Designing an antibody Fv against a GIY-YIG domain-containing protein

This site asks a binder to pair with a cluster of arginines and lysines, satisfy serines and asparagines that would otherwise bond to water, and cover a helix bearing small nonpolar side chains. It belongs to a GIY-YIG domain-containing protein from Gammaproteobacteria. All structures and binding effects here are model predictions, and experiments might show something different.

Target sequence: MIGTLEDLKDKIAEYCANYRHPDLEAFTLGPLYDLFPEQEGGTVGAEREWNQTWPSNGQAGVYAFLDSDGTLIYIGKSSMKSSVSARLNAYTRYGPEKNCKLKHDGWNVQPRYVFIIGVPRTTSFEAAALEEFLIREIPTSDNVNGI

Starting Fv: VH: EVKLHQSGAELVNPGASVKISCKAPGYTSTDYETEWVKQRPGHGLEWIGEITPGNGYTNYNEKFKDKATFTADTSSNTAYMQLSSLTSDDSAVYYCAKSGFGYWGQGTTVTVSS VL: DIELTQSPSSMYASLGERVTITCKASQDIEGNLNWFQQKPGKSPKTLIYHADSLEDGVPSRFSGSGSGQDYSLIISSLEFEDMGIYYCLQTDEYPYTFGGGTKLELK

Structure prediction before any mutation:
């Protein structure tokens, strides 16, 4: 029922195939980041850890939080006048010990991973369209009421 | 406490350039962007722009796009801001910040002499 | 550009007093607002991020609130060390912009 990282990737591919002109610059996908690399219980292999540089920094885009089983918790976006990293800094923060620090305990399910989709700067307005498409197409545990 | 270390004070002639460095105690900190901020006496704080070290992307405040140039050296965990064509209006304290402005450098005073 | 209007521009307050500083944005900034304290000759120090989250090492007498366009920094019981200038900053849209500052002085 709740979507997975694979479902997310499949729906991004569907969006690109059906709604993007093939000559447009491709989205930048991932990699998958482990927010809590020191903790046990993660079942998905992540390519990078929280404290490493995001591949889509400085770009508009979409981000997805996943639980320890790799199921989708929340899908969000940057505005076209902002960046994914700026939005992630609003949800997550590091203390001196390099552990990810989540903003308050408002999550229904504790995030473990984040996956980022960078939207080309020339089509940054697509971040909103992609997010809306993904939220409507993939069940998540925490995207209550959309936006 | 995480602190960013900036290069020392600069006294420079009009028309010259200056390059300010901002060293993080490792990119193992919590923030990917380096933000740059200007403070003139009595003028509060102005955001100059930011650089994303991993891919080199920059976002400049339009007001500063012809004044400031950002670069980064990921191997040394250091970001740089070059200020060009200096005038008296560029005399200020310049700060770097990281981790969504959670950590700040100590500031670099630039004084443009006559 | 998003304008942030801080009020008051300066104020006097007594030790132990509850102090409230406001920051009004020219548009909805969805809680993307930070608060900083700056003492003379020092760099800014982050107090609050994302409207209401307390930065590590900041005394619990500081708190933030607000949403949409209207945000407040609250000092529940003023201490001598709280004197300085307070700034808000929005990070909702480029270019990021600061408020004009609020100078807090002991009465």
């Amino acid at each position: 029922m709740i979507g997975t990282l694979e479902d997310l990737k499949d729906k991004i591919a569907e969006y690109c195939a059906n709604y993007r002109h093939p000559d447009l610059e491709a989205f930048t996908l991932g990699p998958l980041y482990d927010l809590f690399p020191e903790q046990e219980g993660g079942t998905v292999g992540a390519e990078r850890e929280w404290n490493q540089t995001w591949p889509s920094n400085g770009q508009a885009g979409v981000y997805a939080f996943l639980d320890s089983d790799g199921t989708l918790i929340y899908i969000g976006k940057s505005s076209m006048k902002s960046s994914v990293s700026a939005r992630l800094n609003a949800y997550t923060r590091y203390g001196p010990e390099k552990n990810c620090k989540l903003k308050h305990d408002g999550w229904n399910v504790q995030p473990r991973y984040v996956f980022i989709i960078g939207v080309p700067r020339t089509t940054s307005f697509e971040a909103a369209a992609l997010e809306e498409f993904l939220i409507r197409e993939i069940p998540t545990s925490d995207n209550v009421n959309g936006i | 406490e995480v602190k960013l270390h900036q290069s020392g004070a600069e006294l420079v002639n009009p028309g010259a350039s200056v390059k300010i460095s901002c060293k993080a105690p490792g990119y193992t900190s919590t923030d990917y962007e380096t933000e740059w901020v200007k403070q003139r006496p009595g003028h509060g704080l102005e955001w100059i722009g930011e650089i994303t070290p991993g891919n080199g992307y920059t976002n400049y405040n339009e007001k500063f796009k012809d004044k400031a140039t950002f670069t980064a050296d990921t191997s040394s965990n250091t970001a740089y801001m070059q200020l060009s064509s200096l005038t008296s209006d560029d005399s200020a304290v310049y700060y770097c910040a990281k981790s969504g402005f959670g950590y700040w450098g100590q500031g670099t005073t630039v004084t443009v002499s006559s | 550009d998003i304008e942030l209007t801080q009020s008051p521009s300066s104020m006097y307050a007594s030790l132990g007093e509850r102090v409230t500083i406001t920051c009004k944005a020219s548009q909805d900034i969805e809680g993307n607002l930070n608060w900083f304290q700056q003492k003379p000759g020092k760099s800014p120090k982050t107090l609050i991020y994302h409207a209401d989250s307390l930065e590590d090492g900041v005394p619990s007498r500081f708190s933030g609130s607000g949403s949409g366009q209207d945000y407040s920094l609250i000092i529940s019981s003023l201490e001598f060390e709280d004197m300085g200038i307070y700034y808000c900053l929005q990070t909702d849209e480029y270019p990021y912009t600061f408020g004009g500052g609020t100078k807090l002085e002991l009465k």

Binder residues carry H: or L: for the heavy or light chain, and target residues have no prefix. Numbering is sequential along each chain and follows no antibody scheme. Each variant is made from the running best, initially the starting Fv, and compared with it.

With H:Y27R in CDR-H1 and L:Y49N in the light framework, predicted affinity decreases. H:Y27 only grazes N51, whereas L:Y49 lies against R93. Losing that aromatic cover may matter, but the variant cannot be placed reliably, so its contacts offer no explanation. Neither replacement is kept.

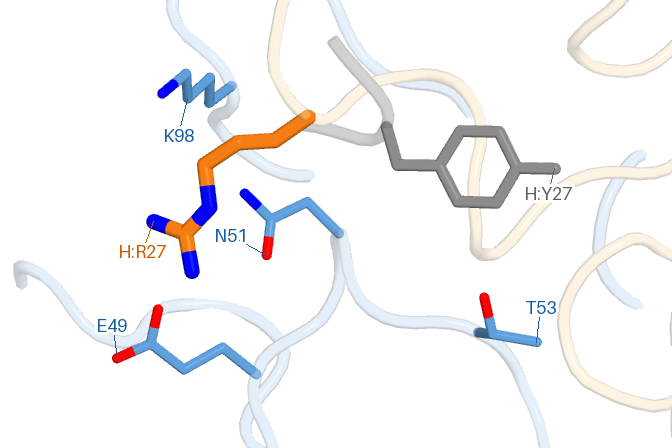
H:Y27R, overlaid on the earlier pose near E49, N51, T53 and K98, with the old side chain gray, the new one orange and target residues blue. The close-ups each come from a single predicted structure, whose polar contacts are dashed; some don't hold up in repeat predictions, and the text doesn't count them.

The pair H:Y57D in CDR-H2 and L:L54I in CDR-L2 is computed to be strongly unfavorable and is dropped. H:Y57 rests against Q59 and R121, while L:L54 has no lasting contact. Aspartate probably cannot replace the ring's broad surface, although the new pose is too uncertain to confirm this.

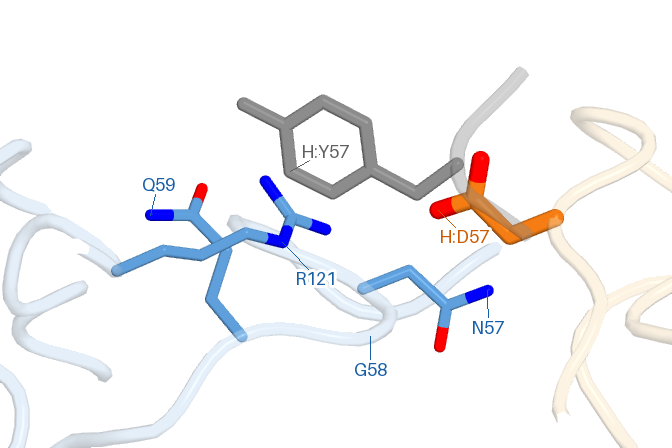
H:Y57D with N57, G58, Q59 and R121.

H:D31Y in CDR-H1 and L:S53V in CDR-L2 leave predicted affinity about the same. Hydrogen bonds from H:D31 to N89 and from L:S53 to K103 give way to packing, of the tyrosine against Y94 and the valine against K103. The exchange appears even, and the running best stands.

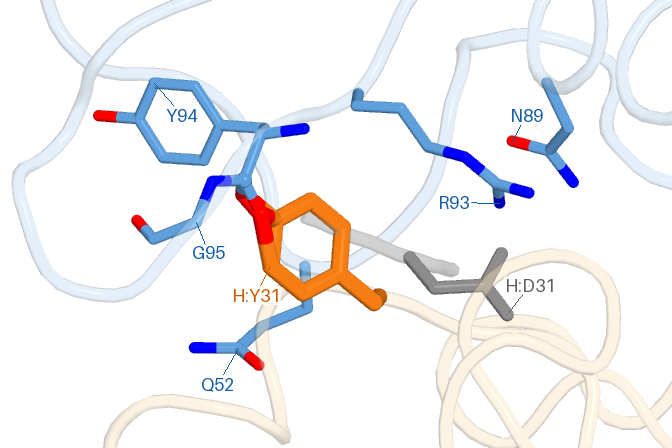
H:D31Y with Q52, N89, R93 and Y94.

Combining L:Y49D with L:E55V in CDR-L2 is computed to be roughly neutral, and neither is retained. R93 loses its contact with the tyrosine and its salt bridge to the glutamate, and the valine hardly reaches it. However, L:D49 forms salt bridges with both R93 and K103, so the relocated negative charge may compensate.

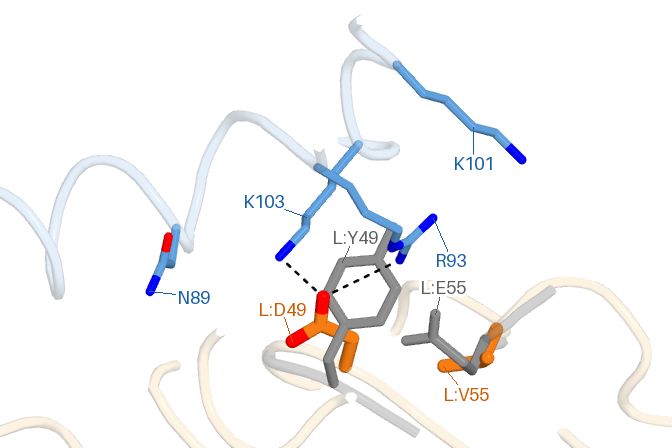
L:Y49D and L:E55V with R93, K101 and K103.

With L:N32F in CDR-L1 and L:Y96W in CDR-L3, predicted affinity increases. The asparagine's hydrogen bond to R87 is exchanged for a phenyl ring against R87 and A90, and the tryptophan covers A86, which the tyrosine only brushed. Alanines and the hydrocarbon stem of arginine suit flat rings, so better burial of this helix is a likely cause, though the two contributions cannot be separated. This variant becomes the running best.

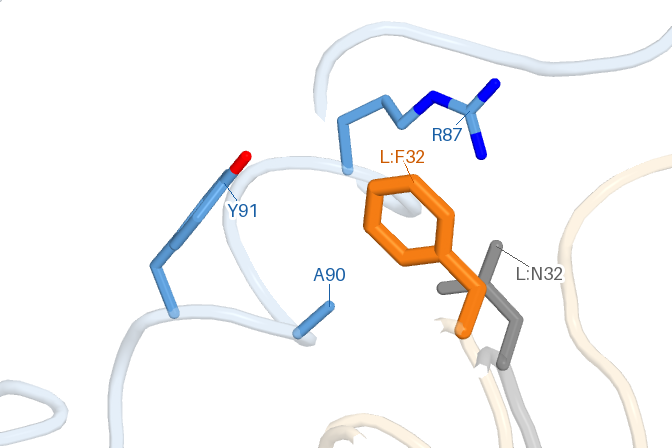
L:N32F with R87, A90 and Y91.

H:S29N in CDR-H1 together with L:S53L makes little difference to predicted affinity. H:S29 contacts N51 and bonds through its backbone to Y94, while the asparagine merely skims W50, N51 and Q52. The leucine makes fuller contact with K103 than the serine did, perhaps offsetting that loss. The pair is set aside.

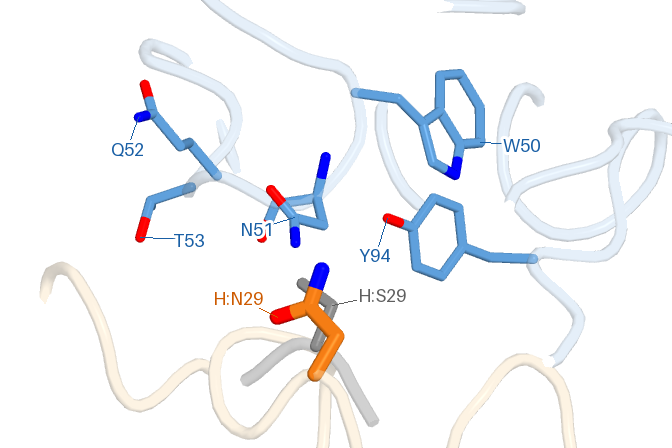
H:S29N with W50, N51, Q52 and Y94.

When H:E33A in CDR-H1 accompanies the reversion L:F32N, predicted affinity decreases sharply. Alanine cannot make the glutamate's hydrogen bonds to S85 and N89, and the asparagine keeps only a glancing contact with R87 where the ring covered R87 and A90. Both chains lose contact with the same helix, which plausibly explains the large drop. The running best is unchanged.

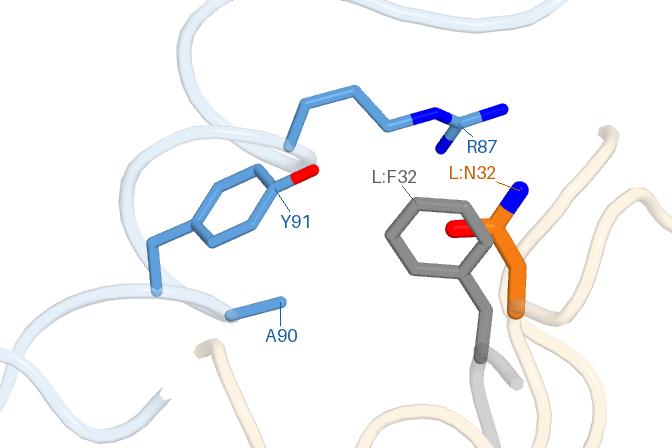
L:F32N with R87, A90 and Y91.

H:S29F paired with L:F32N is computed to be highly unfavorable and is discarded. The ring against R87 and A90 is again removed, and a bulky group replaces the small serine beside N51 and Y94. No dependable pose emerges, so the new contacts are unknown.

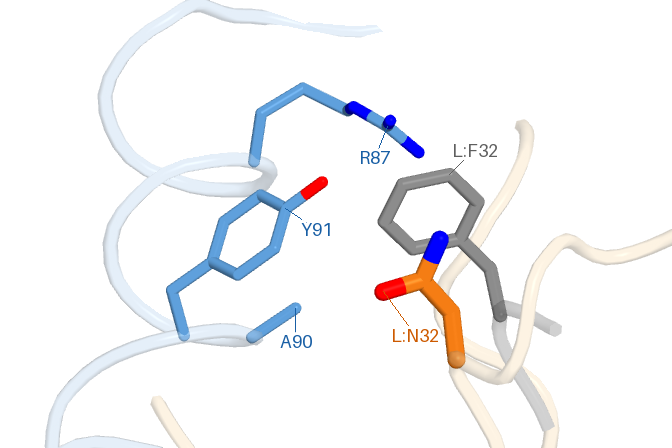
L:F32N beside the helix residues R87, A90 and Y91.

For H:D31Y with L:T91Q in CDR-L3, predicted affinity holds about level. In the running best H:D31 lies against Q52, T53 and W54, whereas the tyrosine only brushes N51 and Q52. L:T91 and its replacement both remain at the fringe of R87. Neither larger side chain finds a substantial contact, and neither is kept.

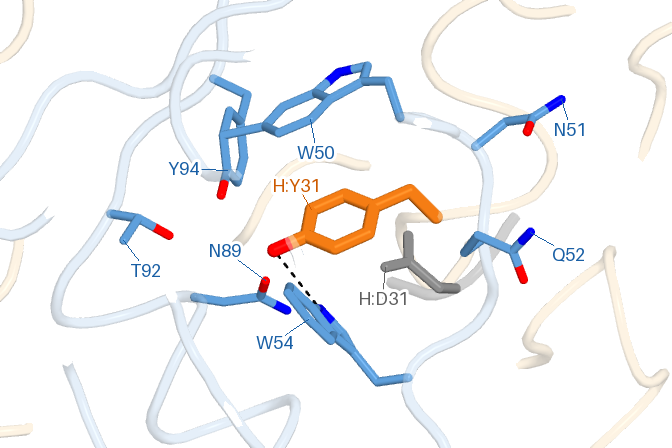
H:D31Y with N51, Q52, W54 and N89.

The CDR-L3 replacements L:E93D and L:Y94S produce no clear change in predicted affinity. The original pair contacts K81, with L:Y94 also touching S82 and hydrogen bonding to S83. Both shorter residues bond to S79 instead, while H:E33 and H:E50 pick up S83 and S82. This polar loop seems to accept alternative partners, but the running best stays.

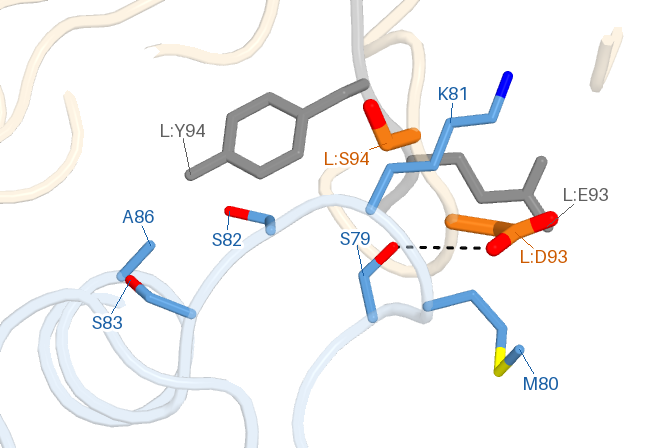
L:E93D and L:Y94S with S79, K81, S82 and S83.

H:N55S in CDR-H2 plus L:Y49I is computed to be about neutral and is not carried forward. The serine, like the asparagine, scarcely meets N57. The isoleucine leans on K103 where the tyrosine leaned on R93, and H:Y103 now reaches R93, possibly filling the gap.

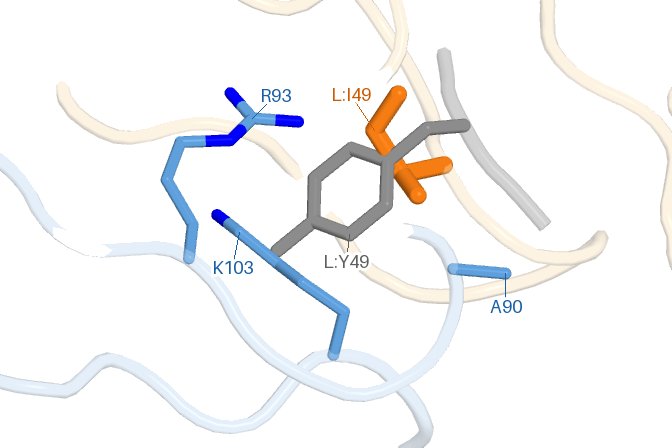
L:Y49I with A90, R93 and K103.

With H:S29N and the CDR-H3 replacement H:Y103V, predicted affinity increases greatly. Both old residues contact Y94, yet neither new one touches the target steadily. The pose shifts: H:E33 and the backbone of H:D31 gain hydrogen bonds to S56, and H:Y32 leaves W50 and N89 for T53. Releasing Y94 may let the heavy chain settle better on the S56 loop. H:S29N brought no gain alongside L:S53L, which hints at a role for H:Y103V, but no variant isolates it. Both enter the running best.

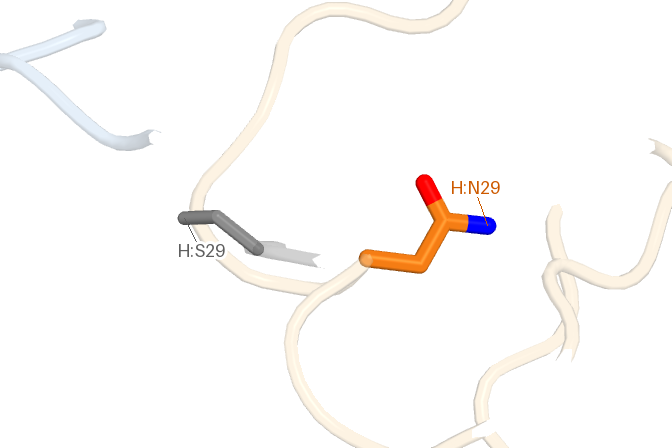
H:S29N, with the old binder laid onto the new pose and no target residue close enough to draw.

Introducing L:T91Q and L:D92Y in CDR-L3 is computed to be unfavorable. The glutamine gains a backbone hydrogen bond to R87, and the tyrosine keeps the aspartate's backbone bond while lying against that arginine. However, the salt bridge to R87 disappears, as do the bonds from H:D31 and H:E33 to S56. The new contacts apparently do not repay these losses, and the variant is dropped.

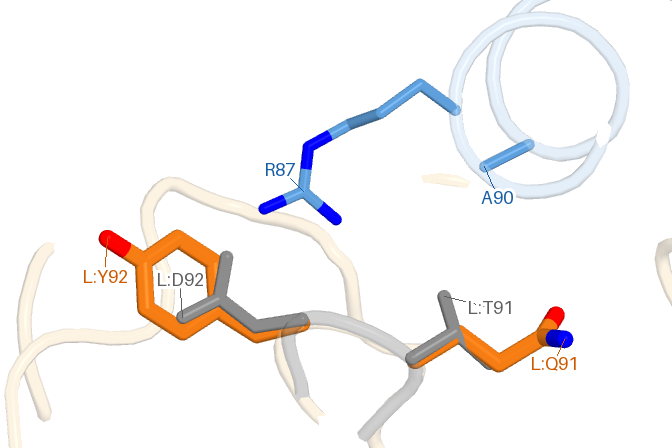
L:T91Q and L:D92Y with R87 and A90.

The reversions H:V103Y and L:F32N decrease predicted affinity steeply. The tyrosine returns to Y94 and the pose shifts, breaking the bonds from H:D31 and H:E33 to S56. The asparagine meanwhile gives up the ring's cover of R87, A90 and Y91. This fits the idea that engaging Y94 competes with engaging S56, though either reversion could dominate. Neither is kept.

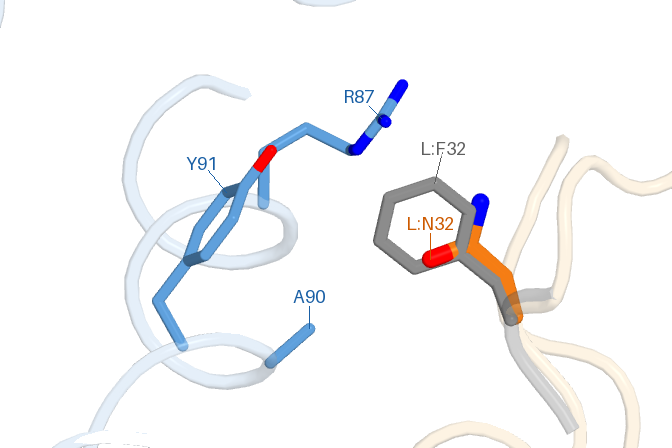
L:F32N next to R87, A90 and Y91.

In CDR-H3, H:K98S with H:G100D is computed to be strongly unfavorable, so the running best stands. The serine loses the lysine's hydrogen bond to Q52. The aspartate trades the glycine's backbone bond to R93 for salt bridges with R93 and K103, but the pose moves and contacts with T53 and S56 are lost. Even well-matched charges seem unable to pay for that displacement.

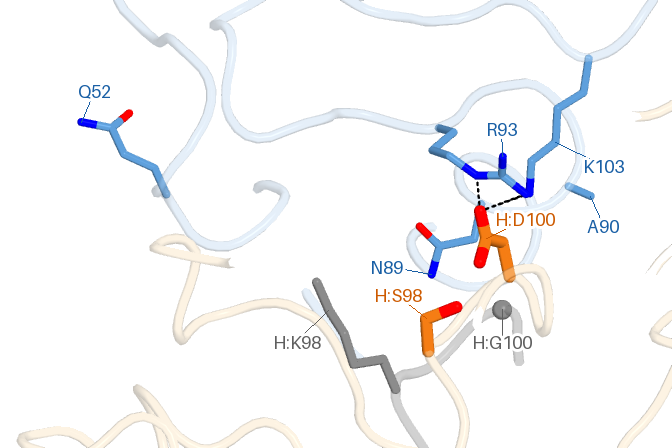
H:K98S and H:G100D with Q52, N89, R93 and K103.

Under H:S99Q and H:G100R, predicted affinity decreases by a wide margin. H:S99 fits against N89 and hydrogen bonds to it, whereas the glutamine only grazes R93 and Y94. The arginine meets N89 but lacks the glycine's bond to R93, and the shifted pose separates H:E33 from S56. Added bulk, and positive charge near a basic patch, are plausible causes. The pair is rejected.

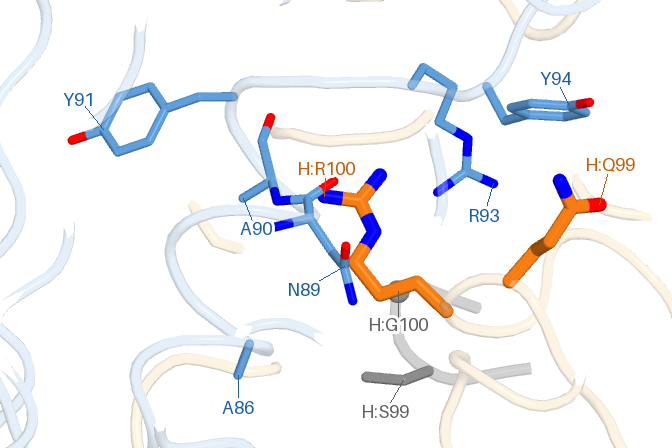
H:S99Q and H:G100R with N89, A90, R93 and Y94.

H:Y32Q in CDR-H1 combined with H:G100P is computed to be unfavorable and is not retained. The glutamine makes only faint contacts where the tyrosine rested on T53. Proline touches N89, but the backbone bond to R93 is gone, perhaps because proline restricts the loop and has no amide hydrogen. Contacts with S56 are lost as well.

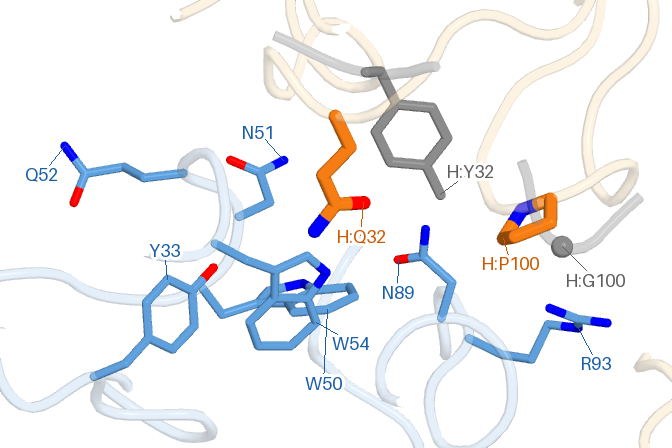
H:Y32Q and H:G100P with Q52, W54, N89 and R93.

The best design overall carries H:S29N, H:Y103V, L:N32F and L:Y96W. Its predicted affinity is far above that of the starting Fv, and its interface is modelled with confidence.

Final Fv: VH: EVKLHQSGAELVNPGASVKISCKAPGYTNTDYETEWVKQRPGHGLEWIGEITPGNGYTNYNEKFKDKATFTADTSSNTAYMQLSSLTSDDSAVYYCAKSGFGVWGQGTTVTVSS VL: DIELTQSPSSMYASLGERVTITCKASQDIEGFLNWFQQKPGKSPKTLIYHADSLEDGVPSRFSGSGSGQDYSLIISSLEFEDMGIYYCLQTDEYPWTFGGGTKLELK

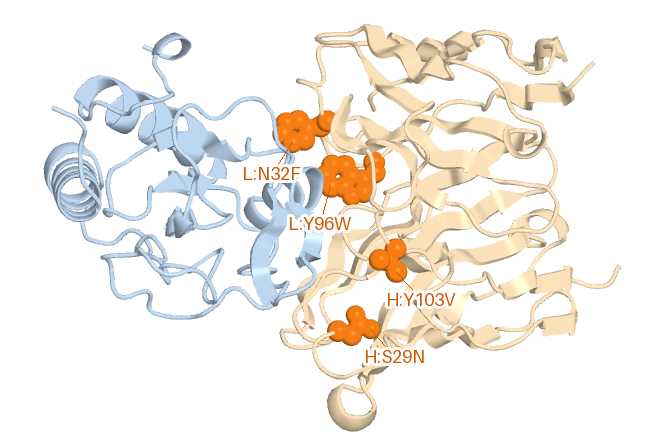
The final complex, with the target pale blue, the binder pale orange and the side chains that differ from the start as orange spheres.

The predictions favor aromatic side chains over the helix at A86, R87, A90 and Y91, supplied by L:F32 and L:W96. Every variant that reverts L:F32 fares much worse, although each carries a second replacement. Acidic residues meet the surrounding positive charges, with L:D92 at R87, L:E55 at R93, L:D56 at K101 and L:D52 at K103. On the heavy chain, the favored design has H:E33 accepting hydrogen bonds from S56, S85 and N89, the H:Y32 ring on T53, an aromatic H:Y57, H:K98 reaching Q52, and the small H:S99 and H:G100 against N89 and R93. H:V103 together with H:N29 appears to help indirectly, through the pose.

H:D31, H:N55, L:S53, L:E93 and L:Y94 tolerate the replacements tried, without predicted gain. The predictions argue against enlarging H:G100, stripping aromatic cover from the helix, or trading the R87 salt bridge for packing, and against new contacts that come at the expense of the heavy chain's bonds to S56.